# Reading a nanobody interface, substitution by substitution

Our target is an Ead/Ea22-like family protein from Emdodecavirus, possibly a single domain of it.

Target sequence: MYSVDERTELLEIIVNQHKDAYGFKPRGEAYVRLTKLSLIELRKEAEYLQAAVERAISDDEEREARAVAKFEQLVAETIELGAGNRETAIRWIIQGEGEDDLEFLEYKFGIPYGYLKKAA

Starting nanobody: QVQLQESGGGLVQAGGSLTLSCAVSGLTSSVKIMGWFRQAPGKEREFVAAIYWRSGTAYYTDSVKGRFTISRDNAKNTVFLQMNSLKPEDTAVYYCAAGLSYNVLLRSEEEQYNYWGQGTQVTVSS

The starting design sits against a largely helical, acidic surface. Its CDR2 loop meets target Ile13, Asn16, Asp20 and Asp60, while CDR3 reaches Glu9, Ile13 and the stretch from Ala46 to Ile57. Nanobody Lys32 and Lys65 add salt bridges to target Glu61 and Glu12. Numbering is sequential along each chain, with no antibody scheme.

All structures and binding effects here are computed estimates that experiments would have to confirm. Each mutant is built from and compared with the reference, the best design so far.

## 1. Positions 57, 59 and 107

Nanobody Thr57 hydrogen-bonds to target Asp20, Tyr59 rests on target Ile13, and Arg107 pairs with target Glu9. What does Thr57Arg/Tyr59Gly/Arg107Ile do?

The predicted effect is strongly negative, and the mutant finds no reliable placement. Three contacts are disturbed together, so we cannot apportion the loss.

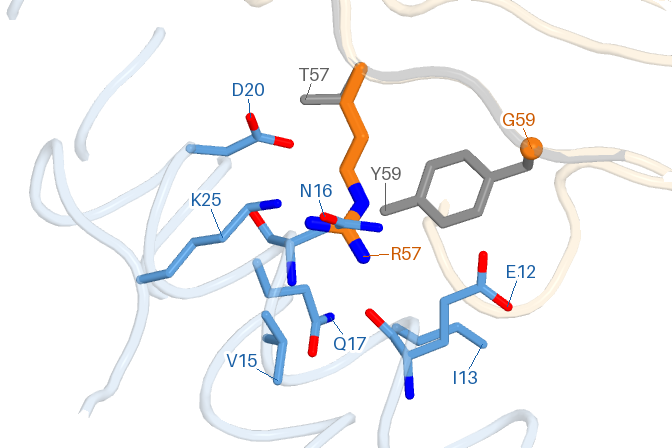
Thr57Arg and Tyr59Gly overlaid on the reference pose near target Ile13, Asn16 and Asp20, with old side chains gray, new ones orange and target residues blue. These views use one predicted model apiece and draw its polar contacts as dashes; the text goes by what most predictions agree on, which may be fewer bonds.

## 2. Position 105

Leu105 in CDR3 packs against target Ile13, Ala46 and Glu47. Would Leu105Lys suit a site with a glutamate beside it?

The calculation heavily disfavors it and leaves the pose uncertain. The site probably wants nonpolar packing, and partly burying a charge there would be costly.

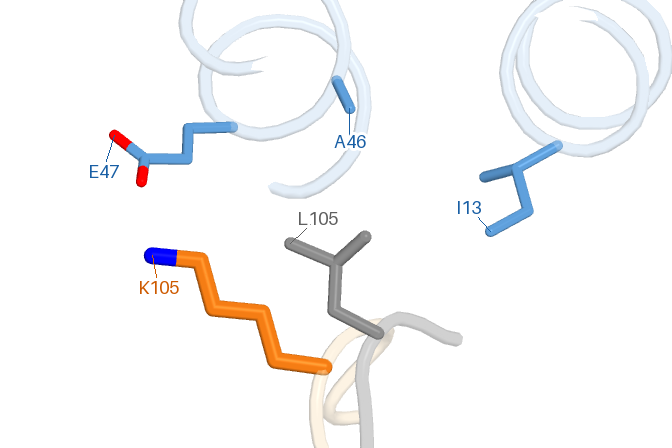
Leu105Lys overlaid on the reference pose by target Ile13, Ala46 and Glu47.

## 3. Positions 102 to 104

These three CDR3 residues all meet target Gln50, while Tyr102 also covers target Val53 and Ile57, and Val104 touches target Ile13 and Gln17. How does Tyr102Asp/Asn103Ser/Val104Arg fare?

It comes out far behind in the prediction, with no dependable pose. Two new charges on nonpolar contacts are a plausible cause, though neither is tested alone.

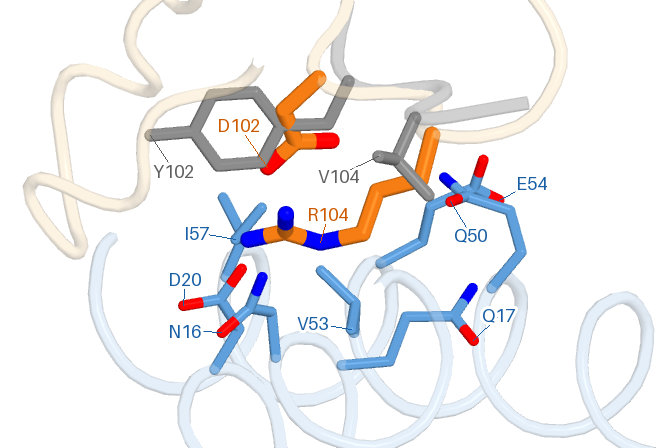
Val104Arg and Tyr102Asp overlaid on the reference pose near target Gln17, Gln50 and Ile57.

## 4. Position 59

Nanobody Tyr59 lays its ring on target Ile13. Can the smaller side chain of Tyr59Val do that job?

This mutant is less likely to bind, by the model, and its placement is unclear. Valine is hydrophobic but may lack the reach.

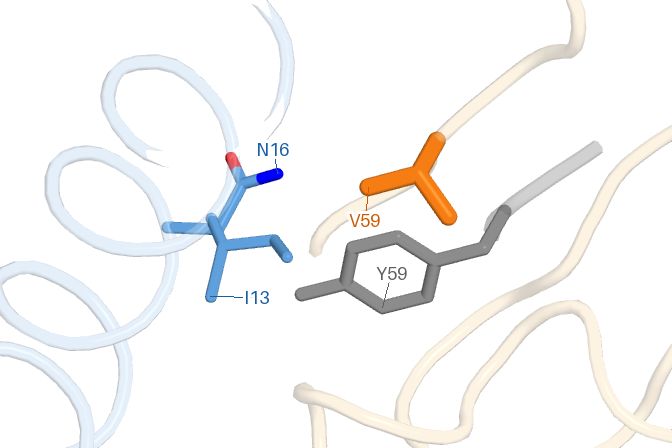
Tyr59Val with target Ile13 and Asn16.

## 5. Position 57

Nanobody Thr57 touches target Asn16 and hydrogen-bonds to Asp20. Thr57Val keeps the shape but swaps a hydroxyl for a methyl. Does that matter?

The substitution is expected to reduce affinity, and no firm pose emerges. With size nearly unchanged, the missing hydrogen bond is the likely reason.

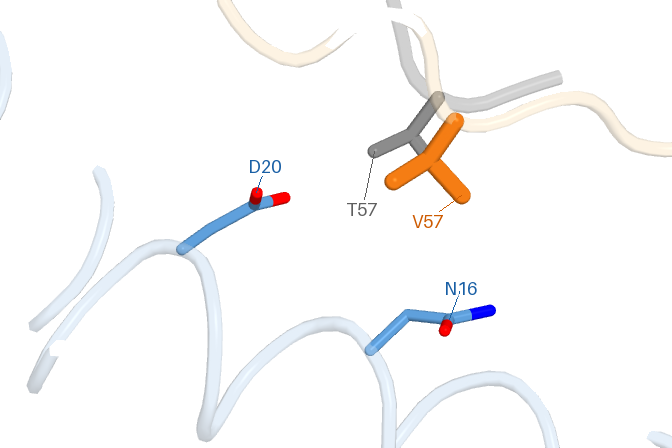
Thr57Val with target Asn16 and Asp20.

## 6. Position 107

Arg107 in CDR3 forms a salt bridge with target Glu9. What happens when Arg107Gly removes the side chain?

The mutant falls far behind in the prediction and cannot be placed reliably. Losing the charge pair could explain this, but so could glycine loosening the loop.

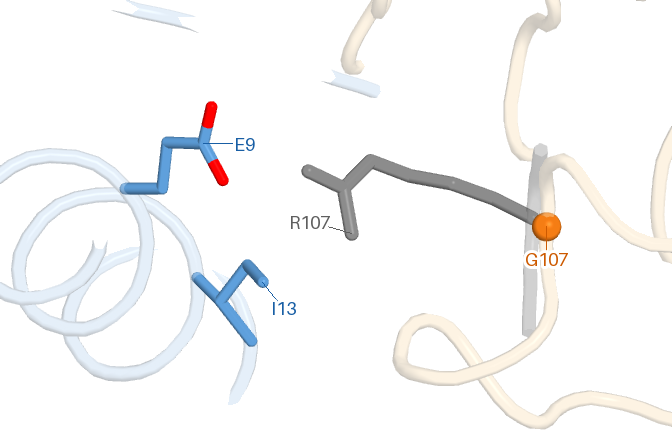
Arg107Gly with target Glu9 and Ile13.

## 7. Position 55

Ser55 in CDR2 also hydrogen-bonds to target Asp20. What should we expect from Ser55Leu, which cannot make that side-chain bond?

It is expected to enhance affinity, and it becomes the reference. Leu55 packs against target Asp20 and Ile57. Nanobody Arg54 gives up its bond to the Asp20 backbone but gains contacts with target Glu61 and Glu64, and nanobody Tyr102 now hydrogen-bonds to Glu61. The added packing and new partners apparently outweigh the lost bonds.

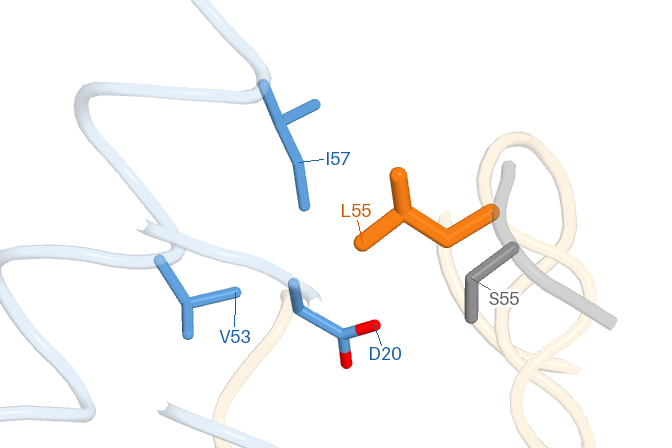
Ser55Leu with target Asp20, Val53 and Ile57.

## 8. Position 54

Nanobody Arg54 now pairs with target Asp60, Glu61 and Glu64, though it also lies near the like charge of target Arg63. How does Arg54Tyr change the balance?

The predicted effect is sharply negative, and the pose becomes uncertain. A neutral ring presumably cannot replace a positive charge amid three carboxylates.

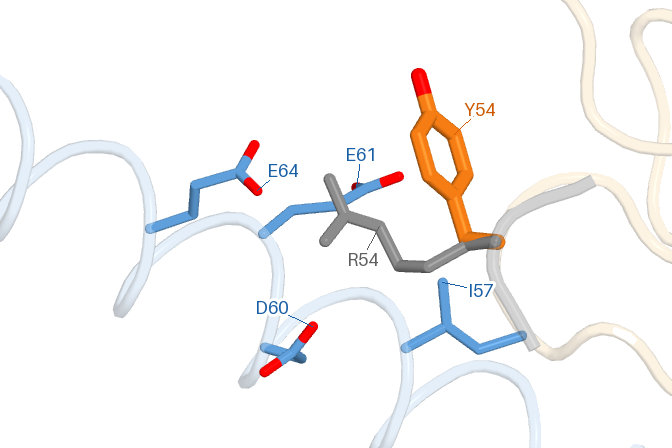
Arg54Tyr overlaid on the reference pose by target Asp60, Glu61 and Glu64.

## 9. Position 102

Nanobody Tyr102 packs against target Glu54 and Ile57, and hydrogen-bonds to Glu61 and, through its backbone, to Gln50. Where does Tyr102Pro leave us?

The calculation favors it, so we carry it forward. Pro102 keeps the Gln50 bond and the Glu54 contact. Nanobody Tyr52 gains packing on target Ile57 and Leu105 on target Gln50, while Val104 loses its backbone bond to Gln50. Proline may hold the loop in a useful shape, although the contacts alone do not explain the gain.

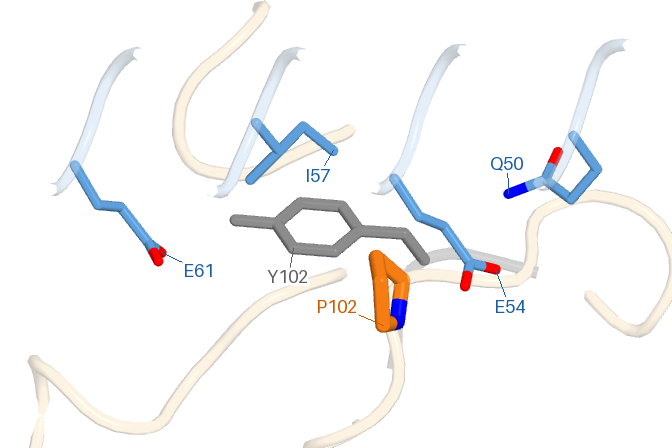
Tyr102Pro with target Gln50, Glu54, Ile57 and Glu61.

## 10. Positions 52, 102 and 107

Nanobody Tyr52 hydrogen-bonds to target Gln50 and covers Val53 and Ile57. Pro102 meets target Gln50 and Glu54, and Arg107 pairs with target Glu9. What comes of Tyr52Leu/Pro102Tyr/Arg107Pro?

The mutant is much less likely to bind, by the model, and lacks a settled pose. It undoes the proline gain and removes the Glu9 salt bridge, so we learn little about Leu52 itself.

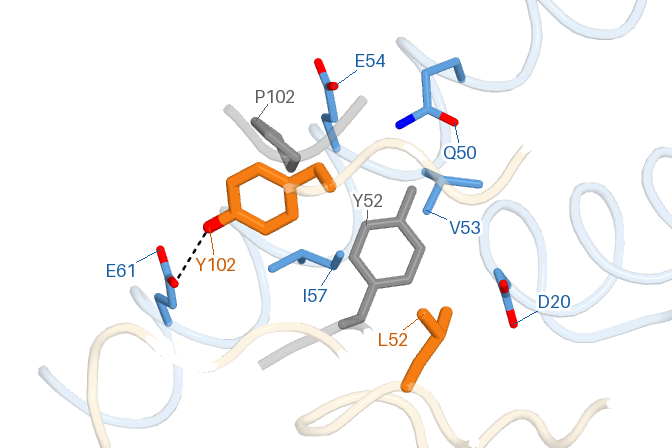
Pro102Tyr and Tyr52Leu near target Gln50, Val53 and Ile57.

## 11. Position 108

Ser108 in CDR3 has no lasting contact with the target. Does the extra methyl of Ser108Thr register?

Predicted binding is essentially unchanged, and the reference stands. Threonine makes no steady contact either.

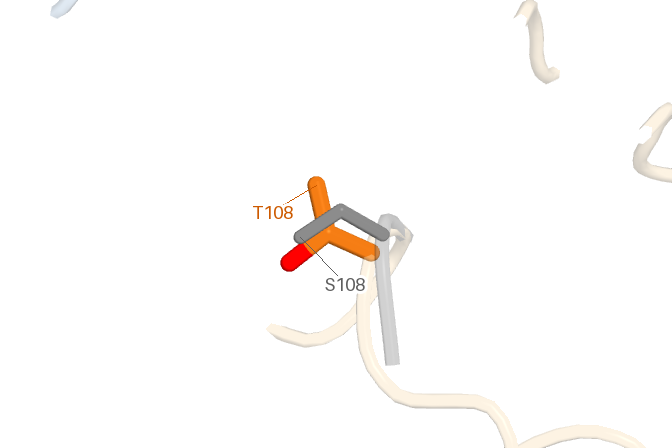
Ser108Thr, with no target residue close enough to draw.

## 12. Positions 55, 103 and 104

Nanobody Leu55 lies on target Asp20 and Ile57, Asn103 rests on target Gln50, and Val104 now only grazes Gln50. What about Leu55Val/Asn103Val/Val104Pro?

This combination is expected to reduce affinity greatly, and no trustworthy pose results. Valine may be too short at 55, or a second proline may distort CDR3, but we cannot separate the causes.

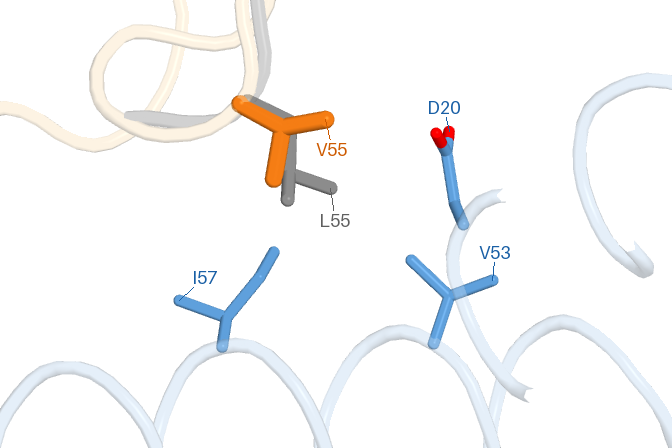
Leu55Val overlaid on the reference pose near target Asp20, Val53 and Ile57.

## 13. Position 55

Nanobody Leu55 spans target Asp20 and Ile57. How does the polar ring of Leu55His compare?

It is strongly disfavored by the calculation. His55 keeps Asp20 but loses Ile57, and nanobody Tyr52 loses its bond to target Gln50. Although nanobody Pro102 picks up Ile57, the result suggests that position 55 needs a nonpolar surface.

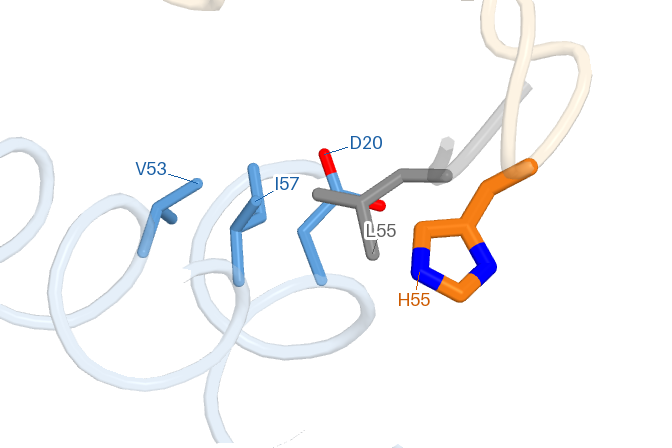
Leu55His with target Asp20, Val53 and Ile57.

## 14. Position 58

Ala58 in CDR2 makes no regular contact with the target. What does Ala58Thr bring?

The prediction is about level, so the reference keeps alanine. Thr58 merely brushes target Asn16, probably too lightly to matter.

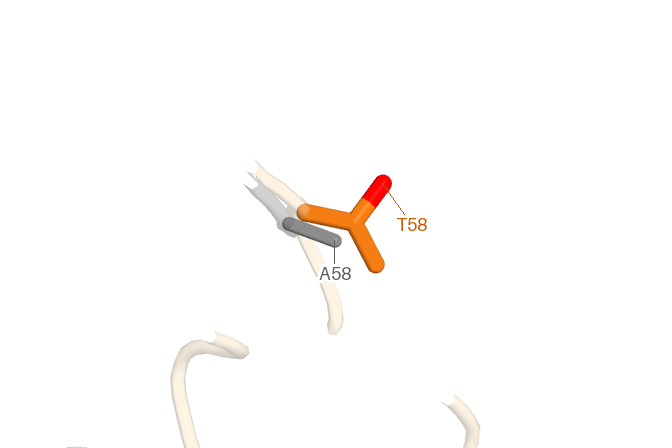
Ala58Thr, with no target residue near enough to show.

## 15. Position 107

Arg107Gln puts a long, polar, neutral side chain where the nanobody pairs with target Glu9. Is that enough?

The predicted effect is heavily negative. Gln107 holds no steady contact, and despite a few gains elsewhere, nanobody Tyr52 and Leu105 both lose touch with target Gln50. Together with the glycine mutant, this points to the charge pair as what matters.

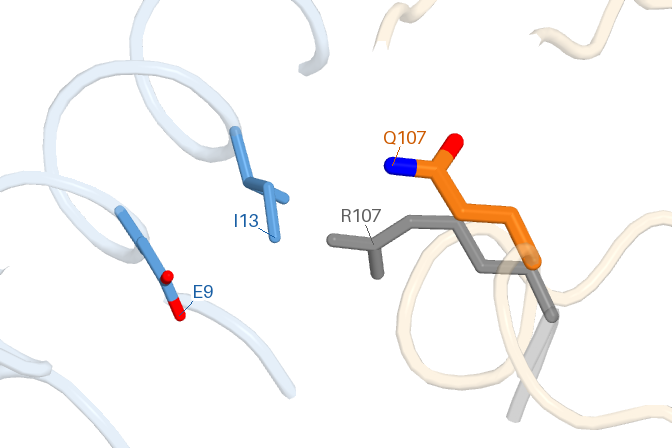
Arg107Gln with target Glu9 and Ile13.

## 16. Positions 52, 55 and 108

Nanobody Tyr52 meets target Gln50, Val53 and Ile57, Leu55 meets target Asp20 and Ile57, and Ser108 has no steady partner. How does Tyr52Leu/Leu55Phe/Ser108Thr fare?

It comes out ahead in the prediction and becomes the reference. Phe55 adds target Ala56 to Asp20 and Ile57, while Leu52 keeps only Ile57. Nanobody Arg54 and Pro102 also close onto target Ile57, and Val104 regains its backbone bond to target Gln50.

Thr108 still has no partner and was neutral alone, so the gain probably comes from 52, 55 or both. The smaller leucine may make room for the phenyl ring.

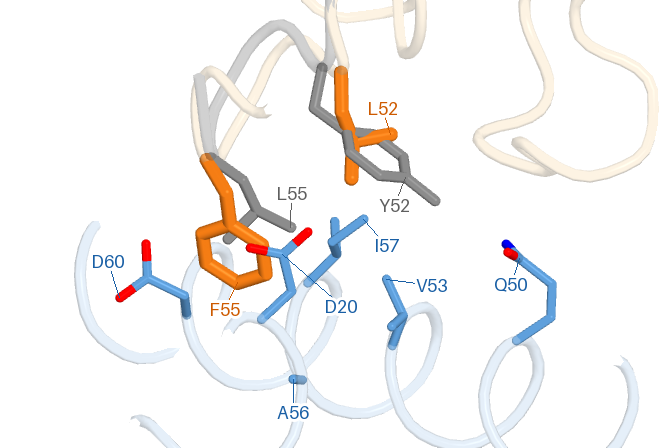
Leu55Phe and Tyr52Leu near target Asp20, Ala56 and Ile57.

## 17. Position 105

Nanobody Leu105 touches target Ile13, Ala46, Glu47 and Gln50. Does moving its branch point with Leu105Ile matter?

The calculation finds little difference, and leucine stays. Ile105 loses Ile13 but keeps the other three, while nanobody Val104 gains target Gln17 and Thr57 loses packing on target Asp20. Beside the lysine result, this suggests that nonpolar character matters more than exact shape.

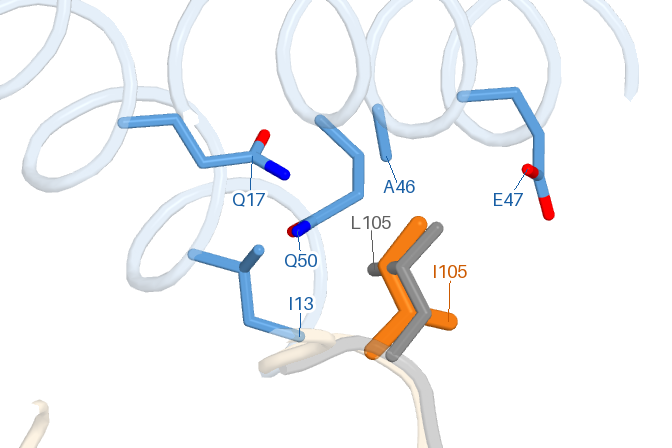
Leu105Ile with target Ile13, Ala46, Glu47 and Gln50.

## What this target wants

The best design is mutant 16, which carries Tyr52Leu/Ser55Phe/Tyr102Pro/Ser108Thr relative to the start. It comes out far ahead of the starting nanobody in the prediction, with a confidently modelled interface.

Final nanobody: QVQLQESGGGLVQAGGSLTLSCAVSGLTSSVKIMGWFRQAPGKEREFVAAILWRFGTAYYTDSVKGRFTISRDNAKNTVFLQMNSLKPEDTAVYYCAAGLSPNVLLRTEEEQYNYWGQGTQVTVSS

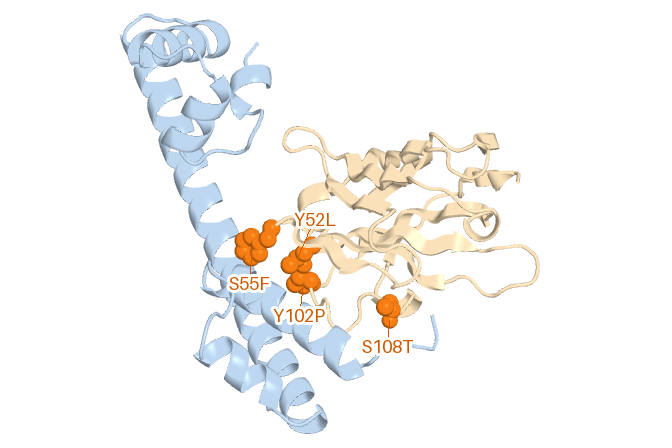
The final complex, with the target pale blue, the nanobody pale orange and side chains that differ from the start as orange spheres.

The predictions favor nonpolar packing around target Ile57, supplied by nanobody Leu52, a leucine or phenylalanine at 55, and Pro102. Target Gln50 takes backbone hydrogen bonds from nanobody Pro102 and Val104. Nanobody position 105 suits leucine or isoleucine, and Tyr59 is preferred to valine over target Ile13.

Around this packing, the model favors specific polar partners: nanobody Arg107 for target Glu9, Arg54 for target Asp60 and Glu64, and the Thr57 hydroxyl for target Asp20. Nanobody positions 58 and 108 appear indifferent to the small changes tried.

The calculations argue against neutralizing either arginine, removing the hydroxyl at 57, shrinking 59, or placing histidine at 55 or lysine at 105. Even on this acidic target, positive charge appears to pay only where it can meet a carboxylate without displacing nonpolar packing.